Substitutions in an antibody Fv against a bacterial DUF503 domain-containing protein

Target, the DUF503 domain-containing protein: MVVGSLEIDILIPGSQNLKEKRKIVKSLKDKVRAKFNVSICEVDFHEKWQRALIGISCVNSKRKEIEIIFEKIKNLIRGNGEVVVIREIGNFFYIKS

Starting Fv, numbered sequentially along each chain: VH: EVQLQESGPSLVKPSQTLSLTCSVTGDSINRDLLSWIRKFPGNKLEYMGYILGSGSAGYHPSLKSRISITRDTSKNQYYLQLNSVTTEDTATYYCASLLLDVWGAGTTVTVSS VL: DIVLTQSPATLSVTPGDSVSLSCRASQSVSDHLHWYQQKSHESPRLLIKYISERESGIPSRFSGSGSGTDFTLSINSVETEDFGMYFCQQMFDFPFTFGGGTKLEIK

Modelled complex:
């Protein structure tokens, strides 16, 4: 099987406190969970008002299927006009079973 | 392909408002910050502020009281307004999409009586 | 504001020399430290992103290194087209800031 991981570094420049940041991050996570069978959480910058590092993982039998899912997730996040995706880092791990 | 070009006056009198336009051609930059950056005489760069695809803007704290960054999505144009200028605002002004590494050619503005 | 201090202010060299340009941050910028080149009458151009990642089309003689608050841009065997201004930039915390620049000039 193939395991994919994706880290998405986002800037939320209009956020003026942790409550506003967390509302935006929760909305992004909920939208991703509603459309995709993936694990997703905020993995860094928890105390920063304007930053979040979003971690995503999923498994599939084919790497190409994970690549399609990750690209769709990136586009969903990029579609939020209140955030800017500043970096994306993806990795693939091949595991024999 | 995205291209940026600044336009506006080359001379502004002290106490007046400096107004510049950034025209975007080619694709949209709605997934990036549209940034305004200026270069002073002496080759010092200052990040002035940004505007997002949503229309939300943010400004350097030293400029916040007199700067405004806006846009017109129907014209694909972005605007910088700097009120109450002094000779210290003499600079070359750039608009940029930093994530795409696309800069306008820059426009030199002199503030002089 | 995160202050980026570049040194030296001016570096005079002969083509073929190898040089290092320093950038020091007043606080940690994580890996969000980038290097720009600006030649006379041109707009800035991104050379290196995230400390050490060369932008597409940038010659391999340019390299970046560093960690924490101390960063270096290295140019191995300077060519005549390399003369101009070099700026470091952080995009970790708003307001985003540039270093004061290093001018690379012919000796």

All structures and binding outcomes described here are computational predictions, and none has been measured.

1. The first round tested light-chain Y50L, with the starting design as the parent. This CDR-L2 tyrosine hydrogen-bonded to the backbone of target I86 and lay against target R87. The substitution was predicted to be neutral, and the parent was kept. Leucine retained the R87 contact without the hydrogen bond, suggesting that the tyrosine hydroxyl contributed little.

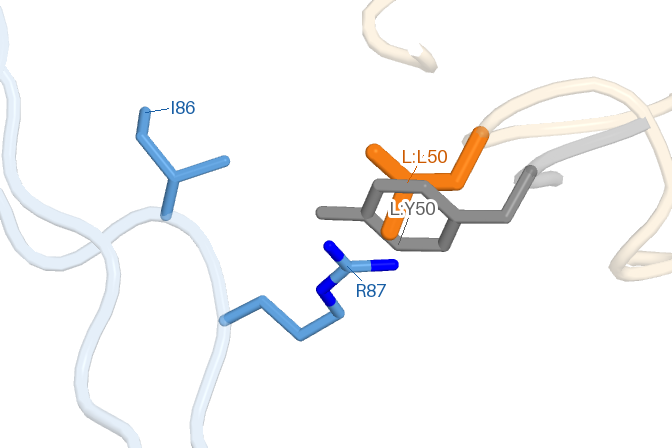
Light-chain Y50L beside target I86 and R87, with the old side chain in gray, the new one in orange and target residues in blue. Throughout, dashed lines are the polar contacts of just the one model drawn; the text goes by what most predictions agree on, which may be fewer bonds.

2. Heavy-chain R31H+Y50R changed two loops. In CDR-H1, R31 hydrogen-bonded to target N75 and touched target R78 despite their like charges; in CDR-H2, Y50 rested on target P13 and hydrogen-bonded to its backbone. The variant was expected to be a far weaker binder and was discarded. It could not be placed reliably on the target, so its contacts were unknown. Trading an aromatic ring for a charge beside the nonpolar proline may have been costly, but neither substitution was tested alone.

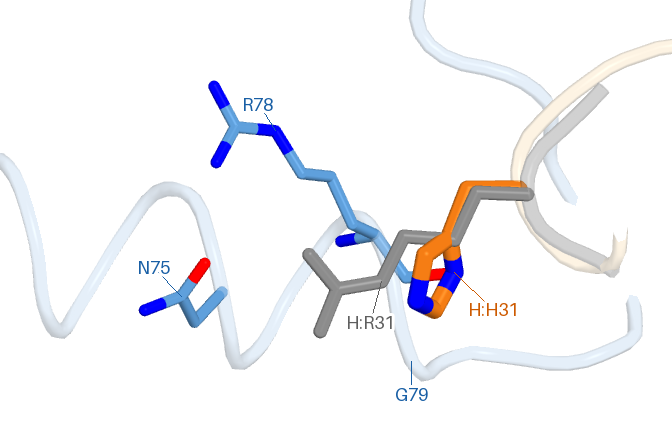
Heavy-chain R31H with target N75, R78 and G79.

3. Heavy-chain D32E lengthened an acidic CDR-H1 side chain that only grazed target V84. No real change in binding was predicted, and the parent stayed. Glutamate found no lasting contact, so its extra methylene probably brought no useful partner within reach.

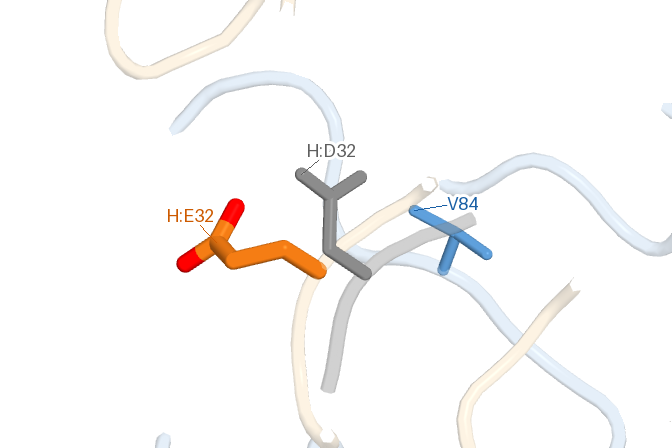
Heavy-chain D32E with target V84.

4. Heavy-chain L52M replaced a CDR-H2 leucine that sat against target P13 and E82. This substitution was predicted to be neutral and was not carried forward. Methionine kept both contacts and reached target V83, while light-chain F92 lost its packing against target R51. A flexible hydrophobic side chain seemed acceptable here, without offering a net advantage.

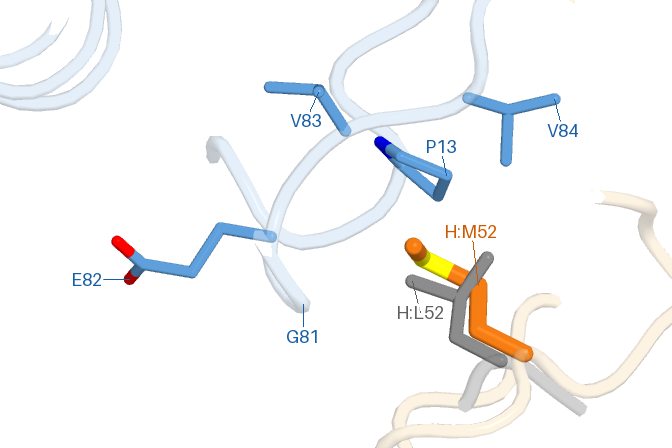
Heavy-chain L52M with target P13 and G81 through V84.

5. The next round combined heavy-chain G53L+L99D. G53 in CDR-H2 had marginal contact with target G81, and L99 in CDR-H3 leaned on target I86. Predicted to be deleterious, the pair was dropped. L53 only brushed target R78, and D99 had no steady partner. Elsewhere, heavy-chain L98 met target V84 and the light-chain M91 backbone bonded to target R51, but heavy-chain R31 and light-chain F92 lost their packing against target R78 and R51, respectively. A carboxylate is a poor match for nonpolar I86 and plausibly explained the decline, although G53L may have shared the blame.

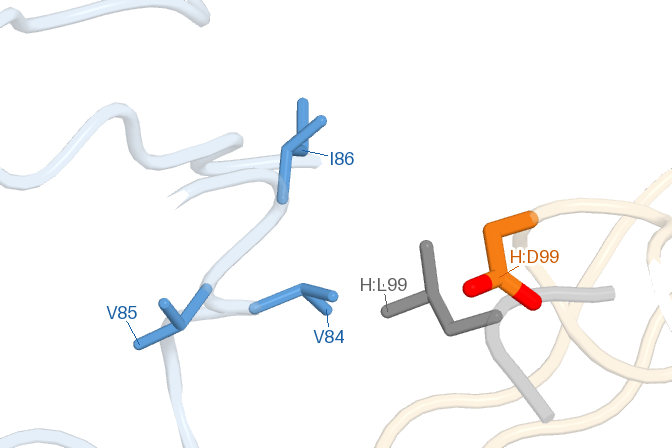
Heavy-chain L99D with target V84, V85 and I86.

6. Heavy-chain G53H+S56I enlarged two small CDR-H2 residues, which had only light contact with target G81 and E82, respectively. The resulting design was expected to be a stronger binder and became the parent. I56 settled against target E82, whereas H53 had no consistent contact in this model. Isoleucine may have helped by covering the aliphatic part of the glutamate, and replacing glycine may have stiffened the loop. The two contributions could not be separated.

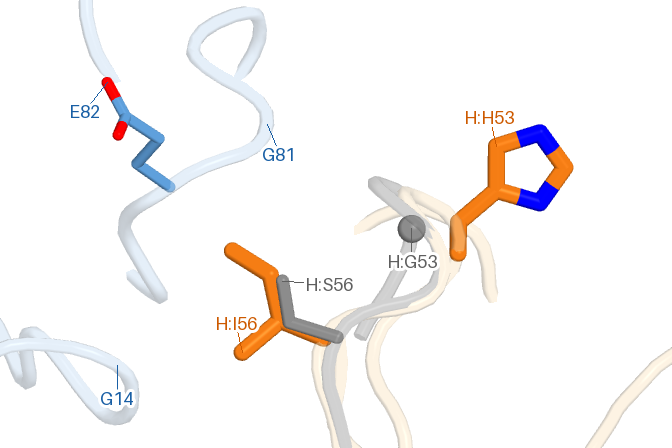
Heavy-chain G53H+S56I with target G14, G81 and E82.

7. Light-chain F92H altered a CDR-L3 residue that contacted target F45, K48 and R51, and whose own backbone hydrogen-bonded to R51. The substitution was predicted to be deleterious, so phenylalanine stayed. Histidine preserved the backbone bond and the F45 contact but gave up packing against K48 and R51. In the heavy chain, I56 gained contact with target P13, Y50 lost its hydrogen bond to that proline, and S54 no longer lay against target G81. The smaller, more polar ring was probably less suited to a patch made of an aromatic residue and the hydrocarbon stems of basic ones.

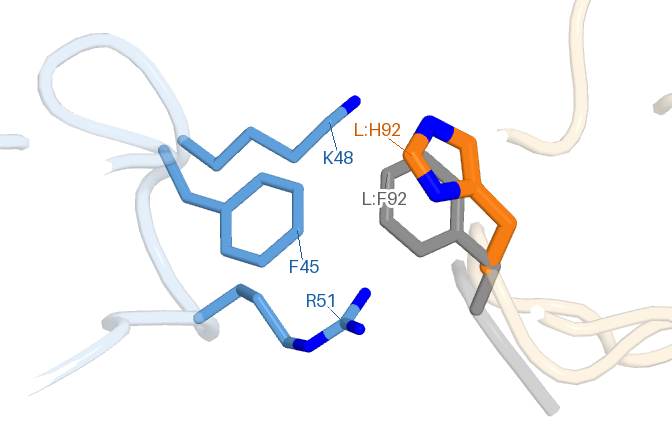
Light-chain F92H with target F45, K48 and R51.

8. Heavy-chain G58A added a methyl group at a CDR-H2 position that had no stable contact with the target. It was predicted to be beneficial, and this design became the parent. A58 touched target P13, and its heavy-chain neighbors gained contacts too: Y50 with target L11, L52 with target V83, and I56 with P13. Heavy-chain L33 lost its packing against target V84, and hydrogen bonds disappeared between heavy-chain Y50 and P13 and between light-chain H32 and target D9. Closer nonpolar packing around the proline apparently outweighed those losses.

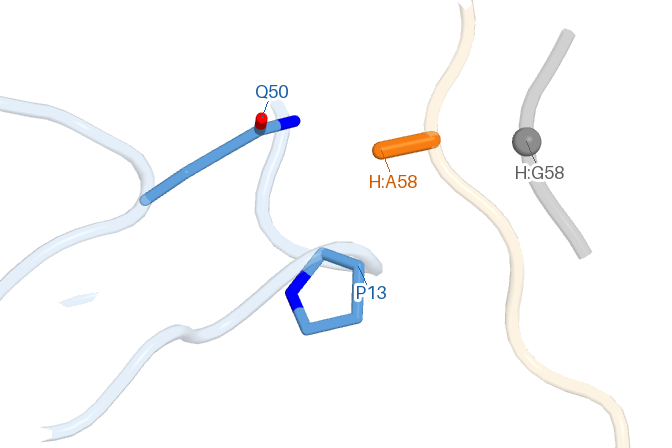
Heavy-chain G58A with target P13 and Q50.

9. This round paired heavy-chain S54G + light-chain F92Y. The CDR-H2 serine touched target G81 and hydrogen-bonded to its backbone, while the phenylalanine now lay against target F45 and kept its backbone bond to target R51. Together the substitutions were predicted to be neutral, leaving the parent in place. Glycine lost the G81 interactions, and tyrosine reproduced those of phenylalanine. Unless opposing effects cancelled, the serine's bond was dispensable and the light-chain site could accommodate a hydroxyl on its six-membered ring.

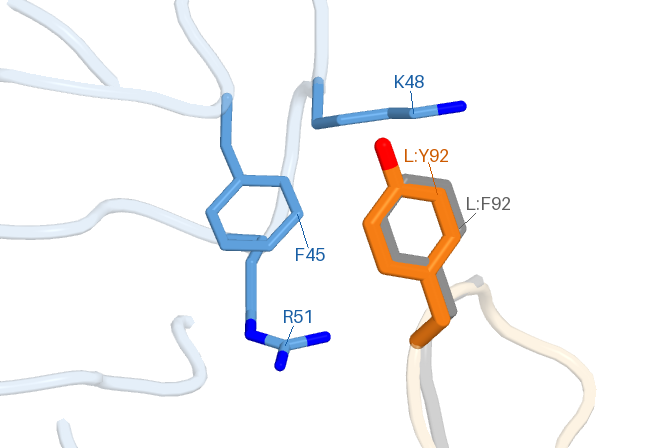
Light-chain F92Y with target F45, K48 and R51.

10. Heavy-chain L52I exchanged the CDR-H2 leucine, by now in contact with target P13, V83 and V84, for its isomer. A stronger binder was expected, and the variant became the parent. Isoleucine touched the same residues, so the contacts did not explain the gain. One possibility is that branching nearer the backbone fitted this nonpolar surface more closely or steadied the loop, in a way that leucine and methionine did not.

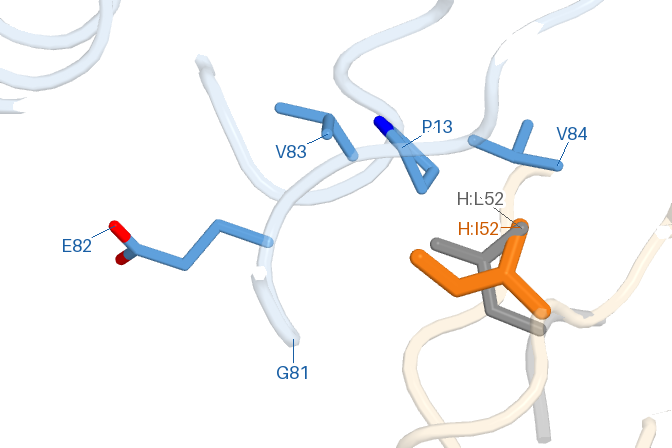
Heavy-chain L52I with target P13 and G81 through V84.

11. Light-chain F96Y added a hydroxyl to a CDR-L3 ring that rested on target L11. The substitution was predicted to be strongly deleterious and was rejected. Tyrosine kept only a glancing contact with L11. In the heavy chain, I52 lost target V83 and A58 lost target P13, although I56 reached target G14. The hydroxyl may have lacked room or a polar partner, disturbing the neighboring hydrophobic contacts.

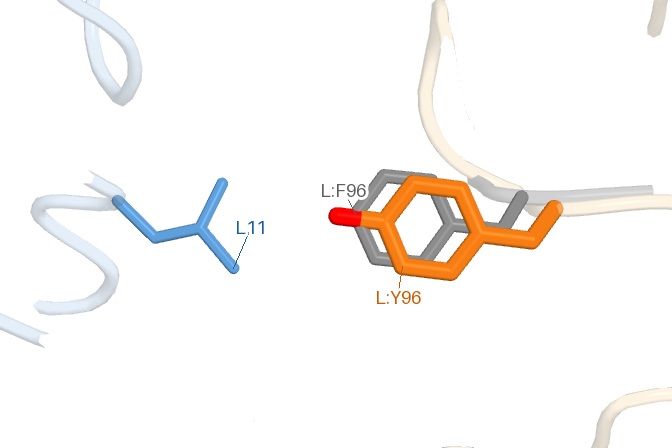
Light-chain F96Y with target L11.

12. Light-chain E53R+F96G reversed a CDR-L2 charge and removed that same CDR-L3 ring. In the parent, E53 formed a salt bridge with target R87 and F96 contacted target L11. This variant was expected to be a weaker binder and was set aside. Neither new residue held a steady contact with the target. Repulsion from R87 or a gap beside L11 could each have contributed. The decline was smaller than with F96Y, hinting that an ill-fitting group at position 96 could cost more than a missing one, though E53R complicated the comparison.

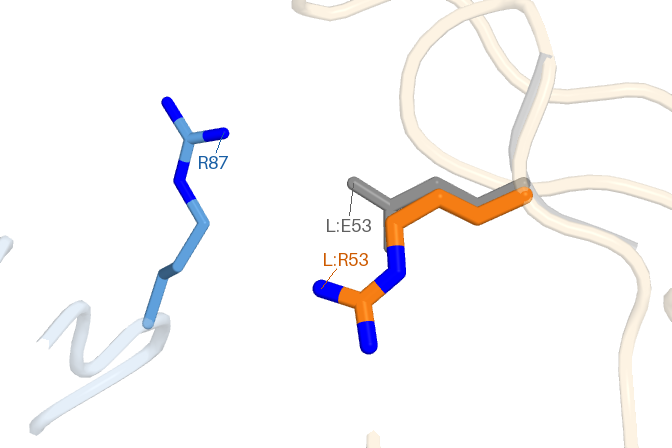
Light-chain E53R with target R87.

13. Heavy-chain L99I shifted the branch point of the CDR-H3 side chain lying against target I86. The predicted effect was neutral, and leucine was retained. Isoleucine maintained the I86 contact. Considered alongside the pair containing L99D, this suggested that hydrophobic character mattered more here than exact shape.

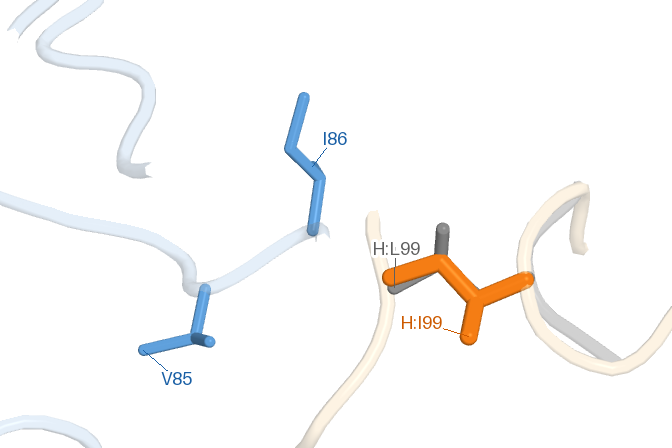
Heavy-chain L99I with target V85 and I86.

14. Light-chain D31S removed a CDR-L1 carboxylate that formed a salt bridge with target R87. The variant was expected to bind about as well as the parent, which was kept. Serine made only slight contact with R87. The bridge may have been worth little because light-chain E53 also paired with that arginine, or because water competes well for surface charges.

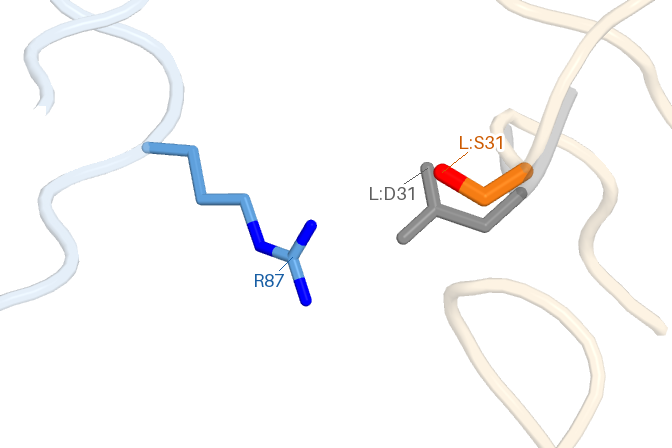
Light-chain D31S with target R87.

15. Heavy-chain L33V shortened a CDR-H1 residue that skimmed target L11, V84 and I86. It was predicted to be neutral and was not adopted. Valine made firmer contact with V84 alone. Exchanging diffuse, light contacts for a more focused one probably left the nonpolar burial much the same.

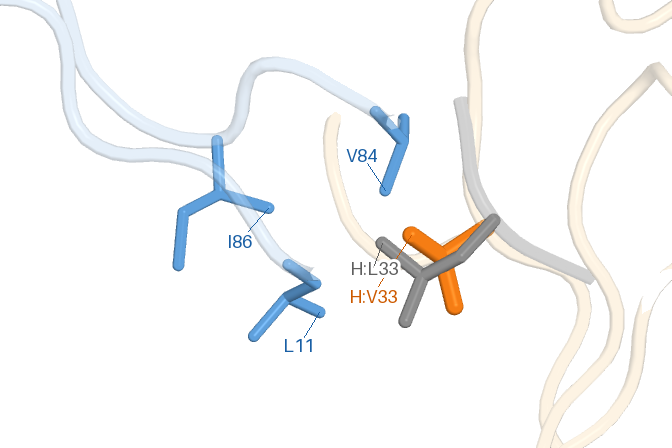
Heavy-chain L33V with target L11, V84 and I86.

16. Heavy-chain Y50W enlarged the CDR-H2 aromatic ring that lay across target L11 and P13. The prediction was for a much weaker binder, so tyrosine remained. Tryptophan still touched both residues, but heavy-chain I52 lost target V83 and heavy-chain A58 lost P13, just as with light-chain F96Y. The bulkier indole probably kept its own contacts while holding its neighbors away from the target.

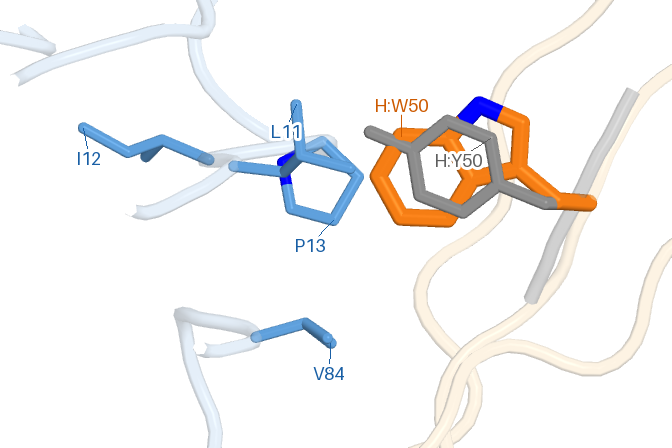
Heavy-chain Y50W with target L11, I12, P13 and V84.

17. Heavy-chain I52N put a polar amide in place of the CDR-H2 isoleucine contacting target P13, V83 and V84. It was predicted to be strongly deleterious, and the parent stood. Asparagine kept P13 and V84 and hydrogen-bonded to the backbone of target G81, but lost V83. Heavy-chain A58 also lost P13, and light-chain E53 lost its salt bridge with target R87. New packing of heavy-chain L33 against V84 and a hydrogen bond from light-chain H32 to target D9 did not compensate. Burying an amide against this nonpolar patch likely cost more than its hydrogen bond returned, consistent with the better outcomes for isoleucine, leucine and methionine.

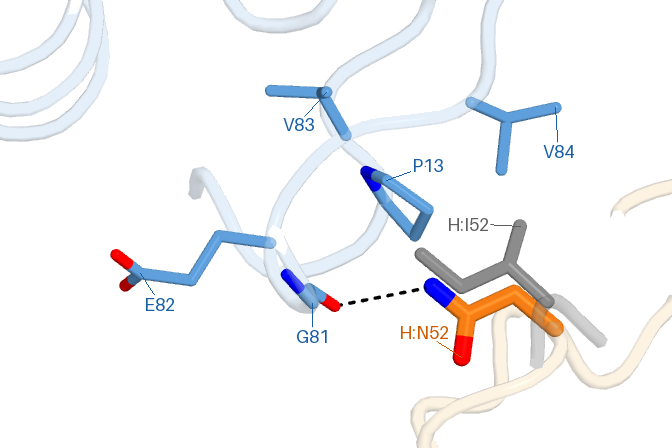
Heavy-chain I52N with target P13 and G81 through V84.

The best design overall came from round 10. It carried heavy-chain L52I+G53H+S56I+G58A with an unchanged light chain, had a confidently modelled interface, and was expected to be a far stronger binder than the starting Fv.

Final Fv: VH: EVQLQESGPSLVKPSQTLSLTCSVTGDSINRDLLSWIRKFPGNKLEYMGYIIHSGIAAYHPSLKSRISITRDTSKNQYYLQLNSVTTEDTATYYCASLLLDVWGAGTTVTVSS VL: DIVLTQSPATLSVTPGDSVSLSCRASQSVSDHLHWYQQKSHESPRLLIKYISERESGIPSRFSGSGSGTDFTLSINSVETEDFGMYFCQQMFDFPFTFGGGTKLEIK

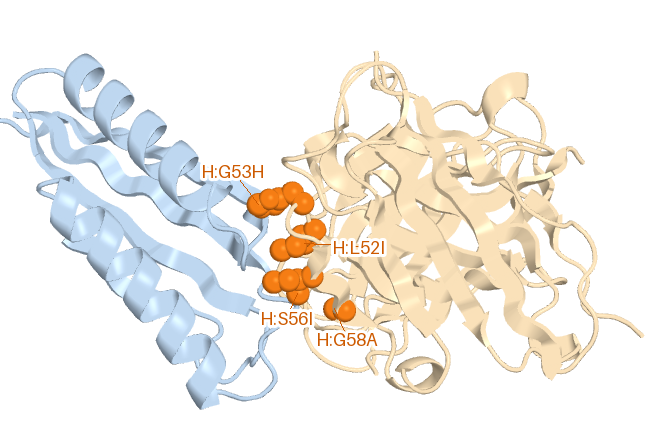
The final complex, with the target in pale blue, the binder in pale orange and side chains that differ from the start as orange spheres.

Against this target, the predictions favored a closely fitted nonpolar surface over target L11, P13, V83 and V84. On the heavy chain, that meant tyrosine at 50, isoleucine at 52 and alanine at 58, joined by phenylalanine at light-chain 96. Heavy-chain H53 and I56 were favored as a pair; in the final model, the histidine hydrogen-bonded to the backbone of target N80 and V83, and the isoleucine lay against P13.

Around this center, the predictions favored a six-membered aromatic ring at light-chain 92, facing target F45. Less certainly, since the evidence rested partly on paired substitutions, they favored an aliphatic residue at heavy-chain 99 for target I86 and an acid at light-chain 53 for target R87. Light-chain 31 and 50 and heavy-chain 32 and 33 tolerated the substitutions tried. The changes to avoid were added polarity at heavy-chain 52 or light-chain 96, extra bulk at heavy-chain 50, and probably charge at heavy-chain 50 or 99. Preserving the packing around target P13 appeared to matter more to predicted binding than adding a hydrogen bond.